Interviewer: The target is a DUF5615 family PIN-like protein from Methanothrix, possibly a single domain of it. Its sequence is: MRLLADENVPIKAIELLRKMGYDVLSISESTPQACDRDIMMLAEREGRILLTFDKDFGELAFNSITKPSCGIILFRIPLRSADYIALFIAGIIESGCDWPGNFAVVEPGRIRLRKL

The starting design is a 94-residue minibinder: MIKEKIKKAKEEFDKLKSKIADENKIMYNFIRSQFIRLLKGENYDKKFHITAVEFIMEQIEILENLVVDDEEVKKFLEKLKKDLEKIKKEKEKQ

A model of the two together, with the target as the first chain:
Amino acid sequence: MRLLADENVPIKAIELLRKMGYDVLSISESTPQACDRDIMMLAEREGRILLTFDKDFGELAFNSITKPSCGIILFRIPLRSADYIALFIAGIIESGCDWPGNFAVVEPGRIRLRKL
Amino acid sequence: MIKEKIKKAKEEFDKLKSKIADENKIMYNFIRSQFIRLLKGENYDKKFHITAVEFIMEQIEILENLVVDDEEVKKFLEKLKKDLEKIKKEKEKQ
Repeated sequence: MRLLADENVPIKAIELLRKMGYDVLSISESTPQACDRDIMMLAEREGRILLTFDKDFGELAFNSITKPSCGIILFRIPLRSADYIALFIAGIIESGCDWPGNFAVVEPGRIRLRKL
Repeated sequence: MIKEKIKKAKEEFDKLKSKIADENKIMYNFIRSQFIRLLKGENYDKKFHITAVEFIMEQIEILENLVVDDEEVKKFLEKLKKDLEKIKKEKEKQ
């Protein structure tokens, strides 16, 4: 599974995901000034599931003429510590949901999928 | 020793699988995966290990609130939270 972490995903989460064996591209490590449109195009081009805290990706994805085929996961969780966020993201990725073709909203105790 | 206590707590949690309604299976499996990762975390530093135990306790509380009509399951989850609190305190003293 190939992932793209937007700028707000803590390095601790990226490190944990990589240690679990996932191929993670980090915007903060590669192109930290990329706009949301560029980030989404990169995820689509490389077949990566986008991990984000920015709800604006939903509007961008659903308003696109060509709907993205990659998955987008919007985390709406308490932004406590980097450790907390890392544990949450890792558990969601391990959950085995079918992310491609879906816009997912993840909240404590709830995952909502909307087909793109 | 702490690892064995966590393993026992996971084994107790595993016994709930057949009692969890389908609508709550995602949350149940999310918690179970956290136990598995914690048990596999060979090089977790002390702080991260404690946070992982606390995280499991919080997710169990969320599940407890989702199973409001099942008093037997709620009591089981409450006991499990108490066991994890003891494990957390033991880890804090290492």

How does it sit?

Designer: It lays its second and third helices against a largely helical patch. From the second, Phe30 covers the target's Phe88, Gly91 and Ile92, Gln34 hydrogen-bonds to the backbone of Leu87, and Arg37 forms a salt bridge with Glu94. From the third, Phe48, Ala52 and Phe55 surround the target's Leu87, while Glu58 pairs with its Arg80. These structures and every change in binding are computed, not measured.

Interviewer: What happens with arginine in place of Asn43?

Designer: It comes out far behind the starting design in the prediction. Neither side chain at this binder loop position keeps hold of the target, and Arg37 even gains a hydrogen bond to the backbone of the target's Ala90. The contacts don't explain the setback.

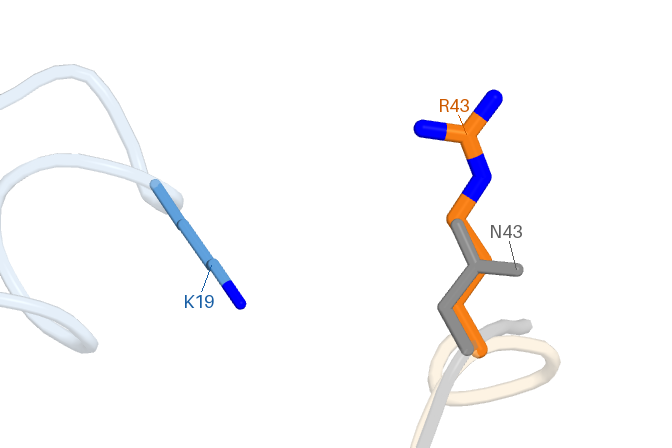
Arginine in place of Asn43 with the target's Lys19, showing the old side chain in gray, the new one in orange and the target in blue. Throughout, dashed lines are the polar contacts of just the one model drawn; only those that persist from model to model count as bonds in the text.

Interviewer: And phenylalanine in place of Gln34?

Designer: That is predicted to bind much more weakly. The ring touches the target's Leu87 and Gly91 but cannot make glutamine's hydrogen bond to the Leu87 backbone, and the binder's Phe48 loses the target's Lys12. This spot probably favors a hydrogen-bond donor over nonpolar bulk.

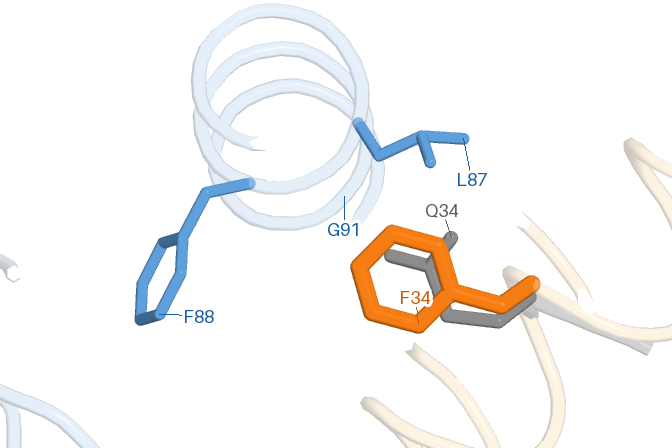
Phenylalanine in place of Gln34, with the target's Leu87, Phe88 and Gly91.

Interviewer: What about threonine in place of Glu58, on the third helix?

Designer: It comes out behind in the prediction. Short and uncharged, threonine only grazes the target's Arg80 and Tyr84. The salt bridge goes, as does the hydrogen bond from the binder's Gln34, and either loss could contribute.

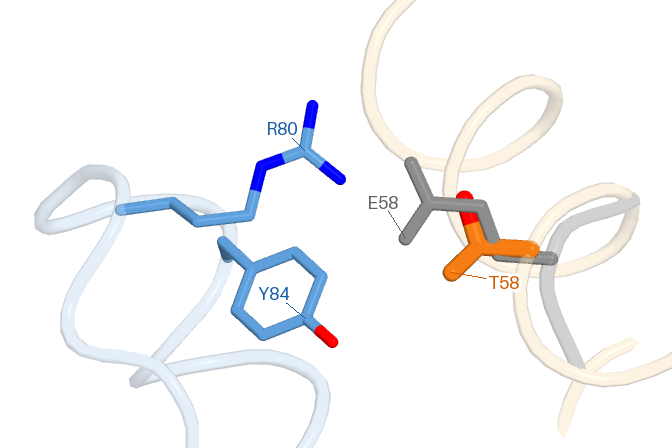
Threonine in place of Glu58, with the target's Arg80 and Tyr84.

Interviewer: Suppose we combine methionine in place of Ile26 with aspartate in place of Ala52?

Designer: The pair falls far behind in the prediction, with no reliable placement on the target. Ile26 only brushes the target's Ile111 beforehand, while Ala52 rests against its Leu87. A charge beside that leucine could be costly, but the two mutations can't be judged separately.

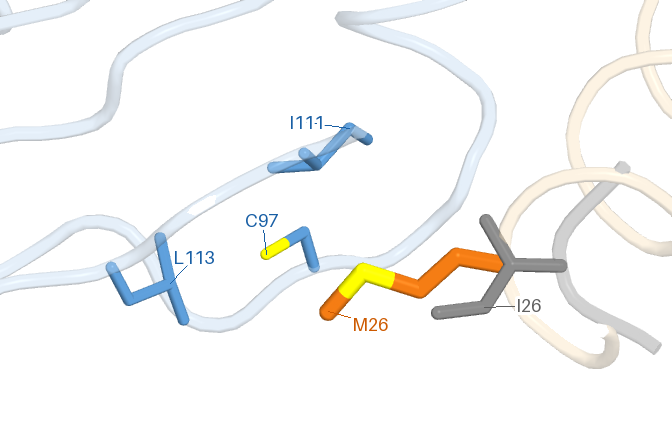
Methionine in place of Ile26, with the target's Cys97, Ile111 and Leu113.

Interviewer: How does glutamine in place of Met27 fare?

Designer: It is predicted to bind more tightly and becomes the running best. Like methionine, glutamine lies against Gly109 in a target loop, but its amide adds a hydrogen bond to that residue's backbone. Glycine leaves its backbone accessible, which plausibly suits a polar partner.

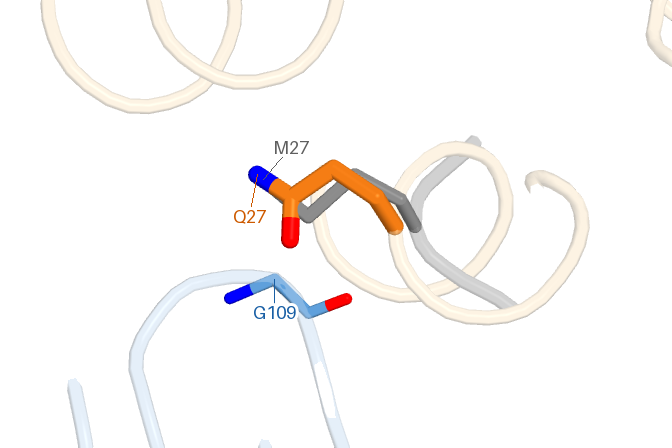
Glutamine in place of Met27, with the target's Gly109.

Interviewer: On that design, what does methionine in place of Phe30 do?

Designer: It comes out ahead in the prediction, so the running best now carries Gln27 and Met30. The ring's contacts with the target's Phe88, Gly91 and Ile92 shrink to Gly91 alone, and Gln27 loses its hydrogen bond, but the binder's Asn29 now meets the target's Ser95. A slimmer, flexible nonpolar side chain may let the helix settle more comfortably.

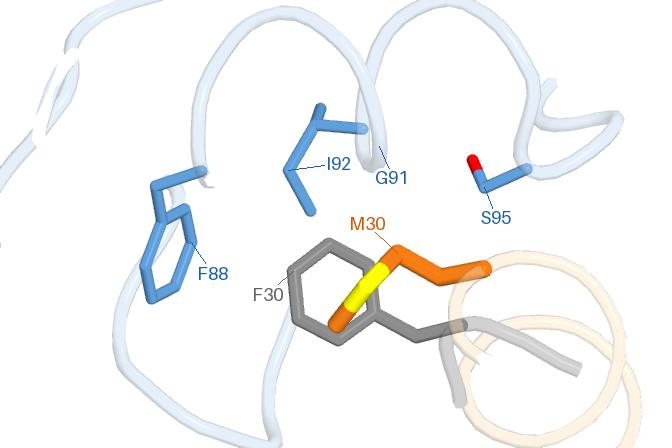
Methionine in place of Phe30, with the target's Phe88, Gly91, Ile92 and Ser95.

Interviewer: And arginine in place of that Met30?

Designer: Predicted binding is much weaker than for the running best. Arginine leaves the target's Gly91 to touch Ile92 and hydrogen-bond to the Pro108 backbone. Meanwhile the binder's Asn29 loses its packing against Ser95, and Arg37 loses the target's Met20. One hydrogen bond probably can't pay for putting a charge on this nonpolar patch.

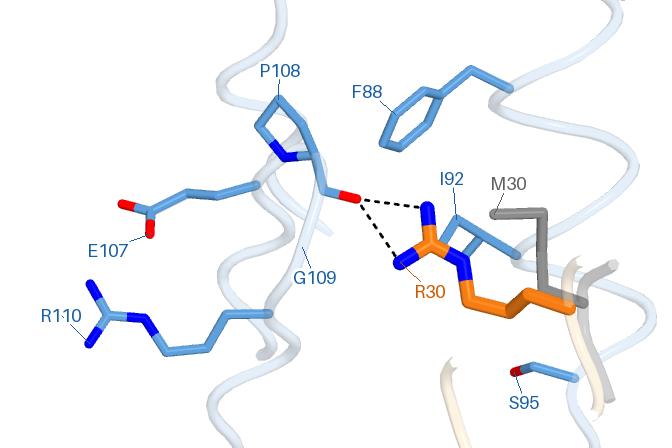
Arginine in place of Met30, with target residues including Phe88, Ile92, Ser95 and Pro108.

Interviewer: What about threonine in place of Asn29, together with valine in place of Arg37?

Designer: They come out about level in the prediction, and the running best stays. Threonine still touches the target's Ser95 but drops asparagine's backbone hydrogen bond. Valine keeps the target's Met20 and Ala90, giving up Leu16 and the Glu94 salt bridge. The binder's Ile62 also loses Pro108. New contacts may compensate, with Met30 reaching the target's Phe88 and Ser33 meeting its Gly91 and Glu94.

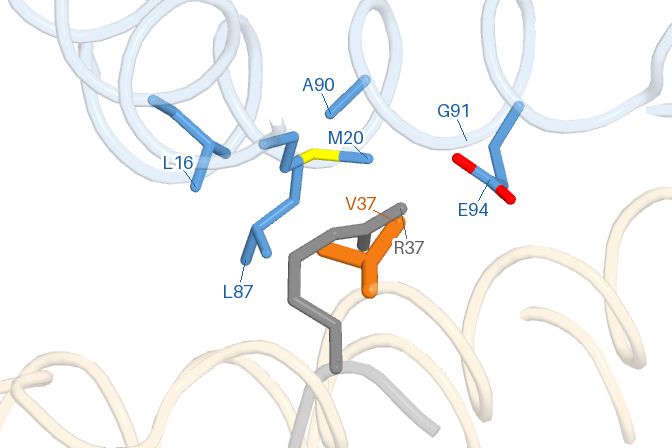
Valine in place of Arg37, with the target's Leu16, Met20, Ala90 and Glu94.

Interviewer: And asparagine in place of Ser33, again with valine in place of Arg37?

Designer: This combination is predicted to bind far more weakly. Where serine skims the target's Gly91 and Glu94, asparagine presses against both and Ser95. Valine again gives up Leu16 and the salt bridge, although the binder's Lys40 now pairs with Glu94, and Tyr44 and Phe48 reach Leu16. Asn29 and Ile62 lose their packing against the target. Crowding at position 33 is possible, but asparagine isn't tested alone.

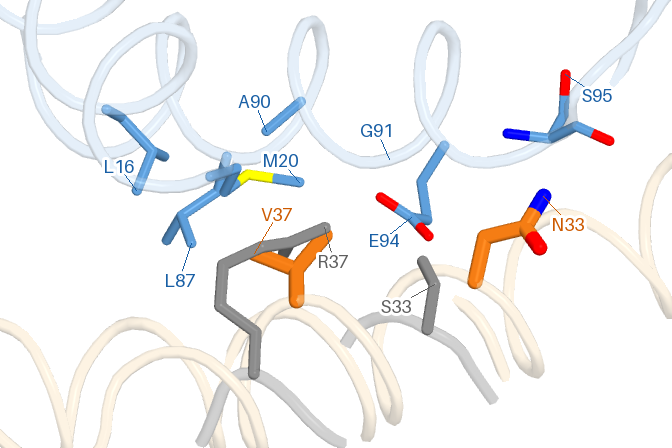
Valine in place of Arg37 and asparagine in place of Ser33, with the target's Met20, Ala90, Gly91, Glu94 and Ser95.

Interviewer: What does methionine in place of Arg37 do by itself?

Designer: It lands far behind in the prediction. Methionine touches the target's Met20, Ala90 and Glu94, but misses Leu16 and cannot form a salt bridge. Arginine's long stem and charged tip seem suited to this mixed surface. Still, the design with Val37 and Thr29 holds level without them, so those losses can't be the whole explanation.

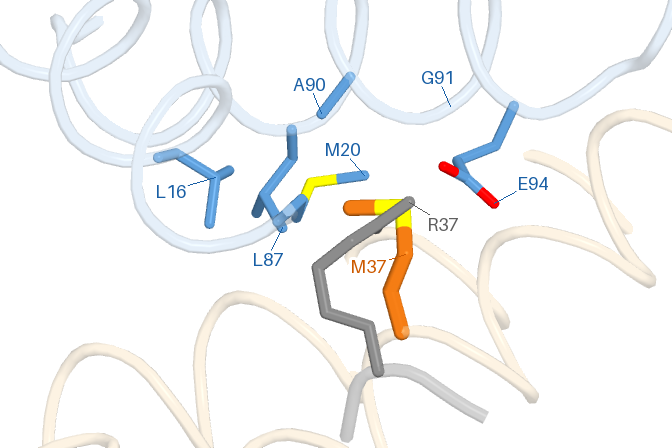
Methionine in place of Arg37, with the target's Leu16, Met20, Ala90 and Glu94.

Interviewer: How about arginine in place of Glu58?

Designer: The prediction puts it behind the running best. The salt bridge with the target's Arg80 gives way to two positive charges close together. Since threonine also falls behind, the likely common cause is losing the acidic partner.

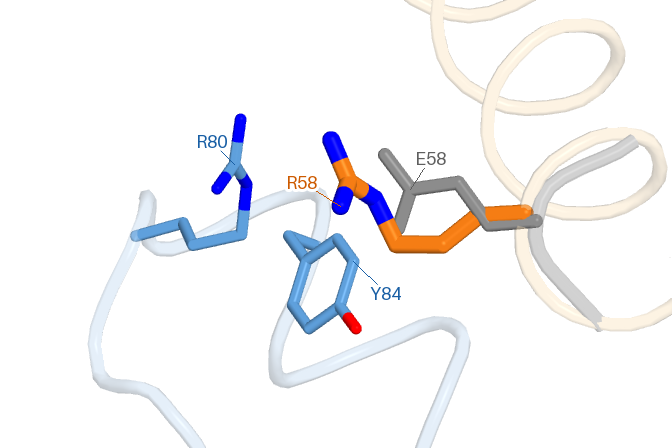
Arginine in place of Glu58, with the target's Arg80 and Tyr84.

Interviewer: What happens with phenylalanine in place of His49 and histidine in place of Gln59?

Designer: That design is predicted to bind more tightly, and both mutations join the running best. Position 49 makes no lasting contact either way. Glutamine hardly reaches the target's Phe88, whereas histidine lies against both Tyr84 and Phe88. The binder's Glu58 also gains a hydrogen bond to Tyr84, though Arg37 loses Ala90. Ring-to-ring packing is a plausible reason, but neither mutation can take the credit alone.

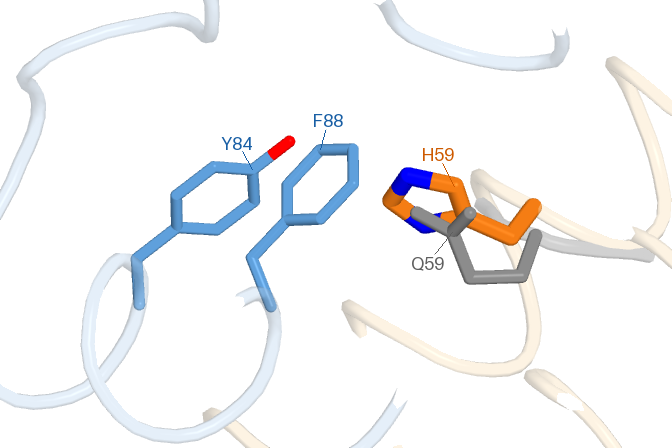
Histidine in place of Gln59, with the target's Tyr84 and Phe88.

Interviewer: And asparagine in place of Gln34, with serine in place of Ala52?

Designer: Predicted binding is about unchanged, so neither is kept. Asparagine preserves the hydrogen bond to the target's Leu87 backbone, and serine, nearly as small as alanine, still touches that leucine. The binder's Arg37 trades Leu16 for Ala90, and Thr51 loses Leu87.

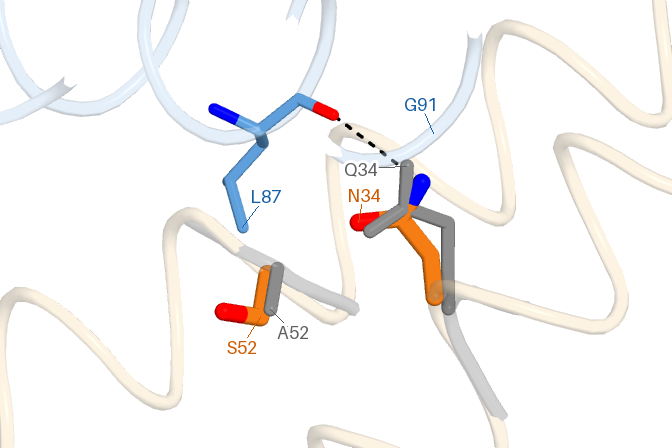
Asparagine in place of Gln34 and serine in place of Ala52, with the target's Leu87 and Gly91.

Interviewer: What about isoleucine in place of Thr51, plus methionine in place of Ile62?

Designer: Together they come out far behind in the prediction. Position 51 still meets the target's Asp83 and Leu87, and position 62 its Pro108. The binder's Gln27 regains Gly109, but Arg37 loses Leu16 and Glu58 its hydrogen bond to Tyr84. Removing a hydroxyl beside Asp83 might hurt, though the contacts don't show which mutation is responsible.

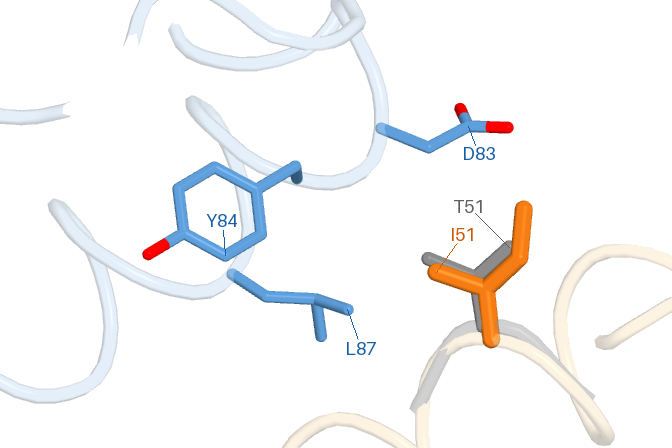
Isoleucine in place of Thr51, with the target's Asp83, Tyr84 and Leu87.

Interviewer: How does proline in place of Ile26 fare?

Designer: It roughly ties in the prediction and isn't carried forward. Isoleucine by now touches the target's Ser95, Cys97 and Ile111. Proline keeps only Cys97, while the binder's Arg37 regains Ala90. Proline often disrupts helices, but may be tolerated this early in one.

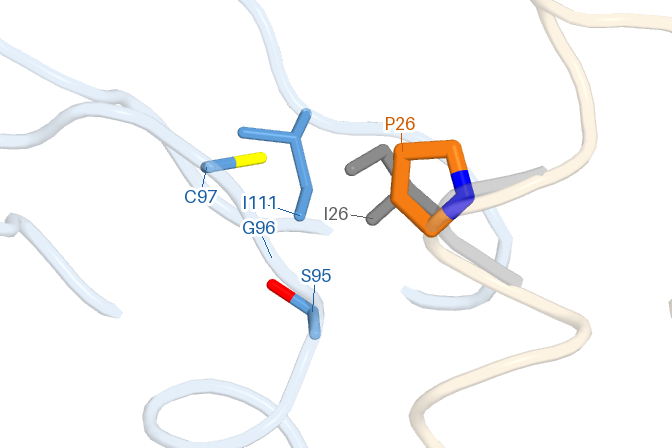
Proline in place of Ile26, with the target's Ser95, Gly96, Cys97 and Ile111.

Interviewer: And asparagine in place of Gln34 on its own?

Designer: It stays about even with the running best in the prediction, and glutamine remains. The shorter amide makes the same hydrogen bond to the target's Leu87 backbone. Set beside phenylalanine's result, that suggests the bond matters more than the exact length.

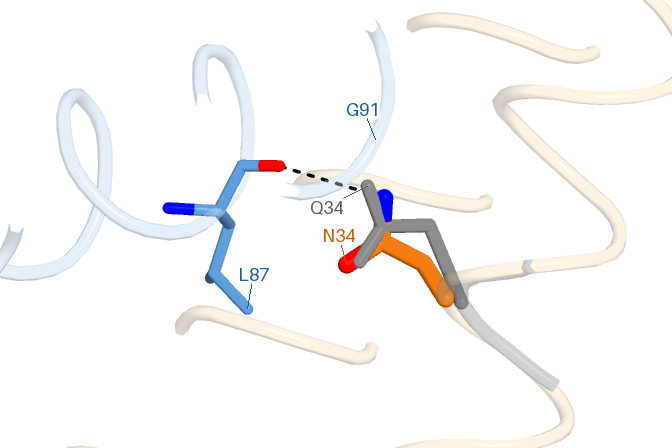
Asparagine in place of Gln34, with the target's Leu87 and Gly91.

Interviewer: Which design is best overall?

Designer: The one carrying Gln27, Met30, Phe49 and His59. It is predicted to bind far more tightly than the start, with a confidently modelled interface. Its sequence is: MIKEKIKKAKEEFDKLKSKIADENKIQYNMIRSQFIRLLKGENYDKKFFITAVEFIMEHIEILENLVVDDEEVKKFLEKLKKDLEKIKKEKEKQ

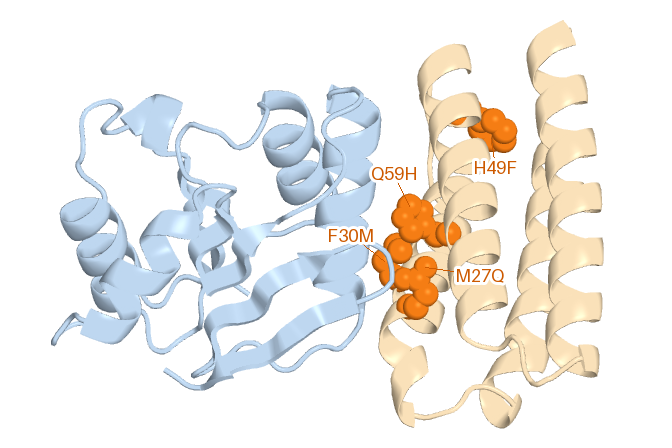
The whole final complex, with the target in pale blue, the binder in pale orange and side chains that differ from the start as orange spheres.

Interviewer: So what does this target want from a binder?

Designer: The predictions favor nonpolar cover for the target's Tyr84, Leu87 and Phe88, supplied by Phe48, Phe55 and a small residue at 52, with Thr51 and His59 alongside. They favor an amide at 34 for the Leu87 backbone, an acid at 58 for Arg80, and flexible methionine at 30 over Gly91 and Ile92.

At the edges, Ile26 and Asn29 meet the target around Ser95, and Ile62 meets Pro108. Glutamine is favored at 27, although its hydrogen bond doesn't persist. Arginine is the safest choice at 37, where it reaches Leu16 and Met20, though the final model lacks its salt bridge.

The predictions argue against arginine at 30, 43 or 58, threonine at 58, phenylalanine at 34 and methionine at 37. Met26 with Asp52, Asn33 with Val37, and Ile51 with Met62 are disfavored as pairs.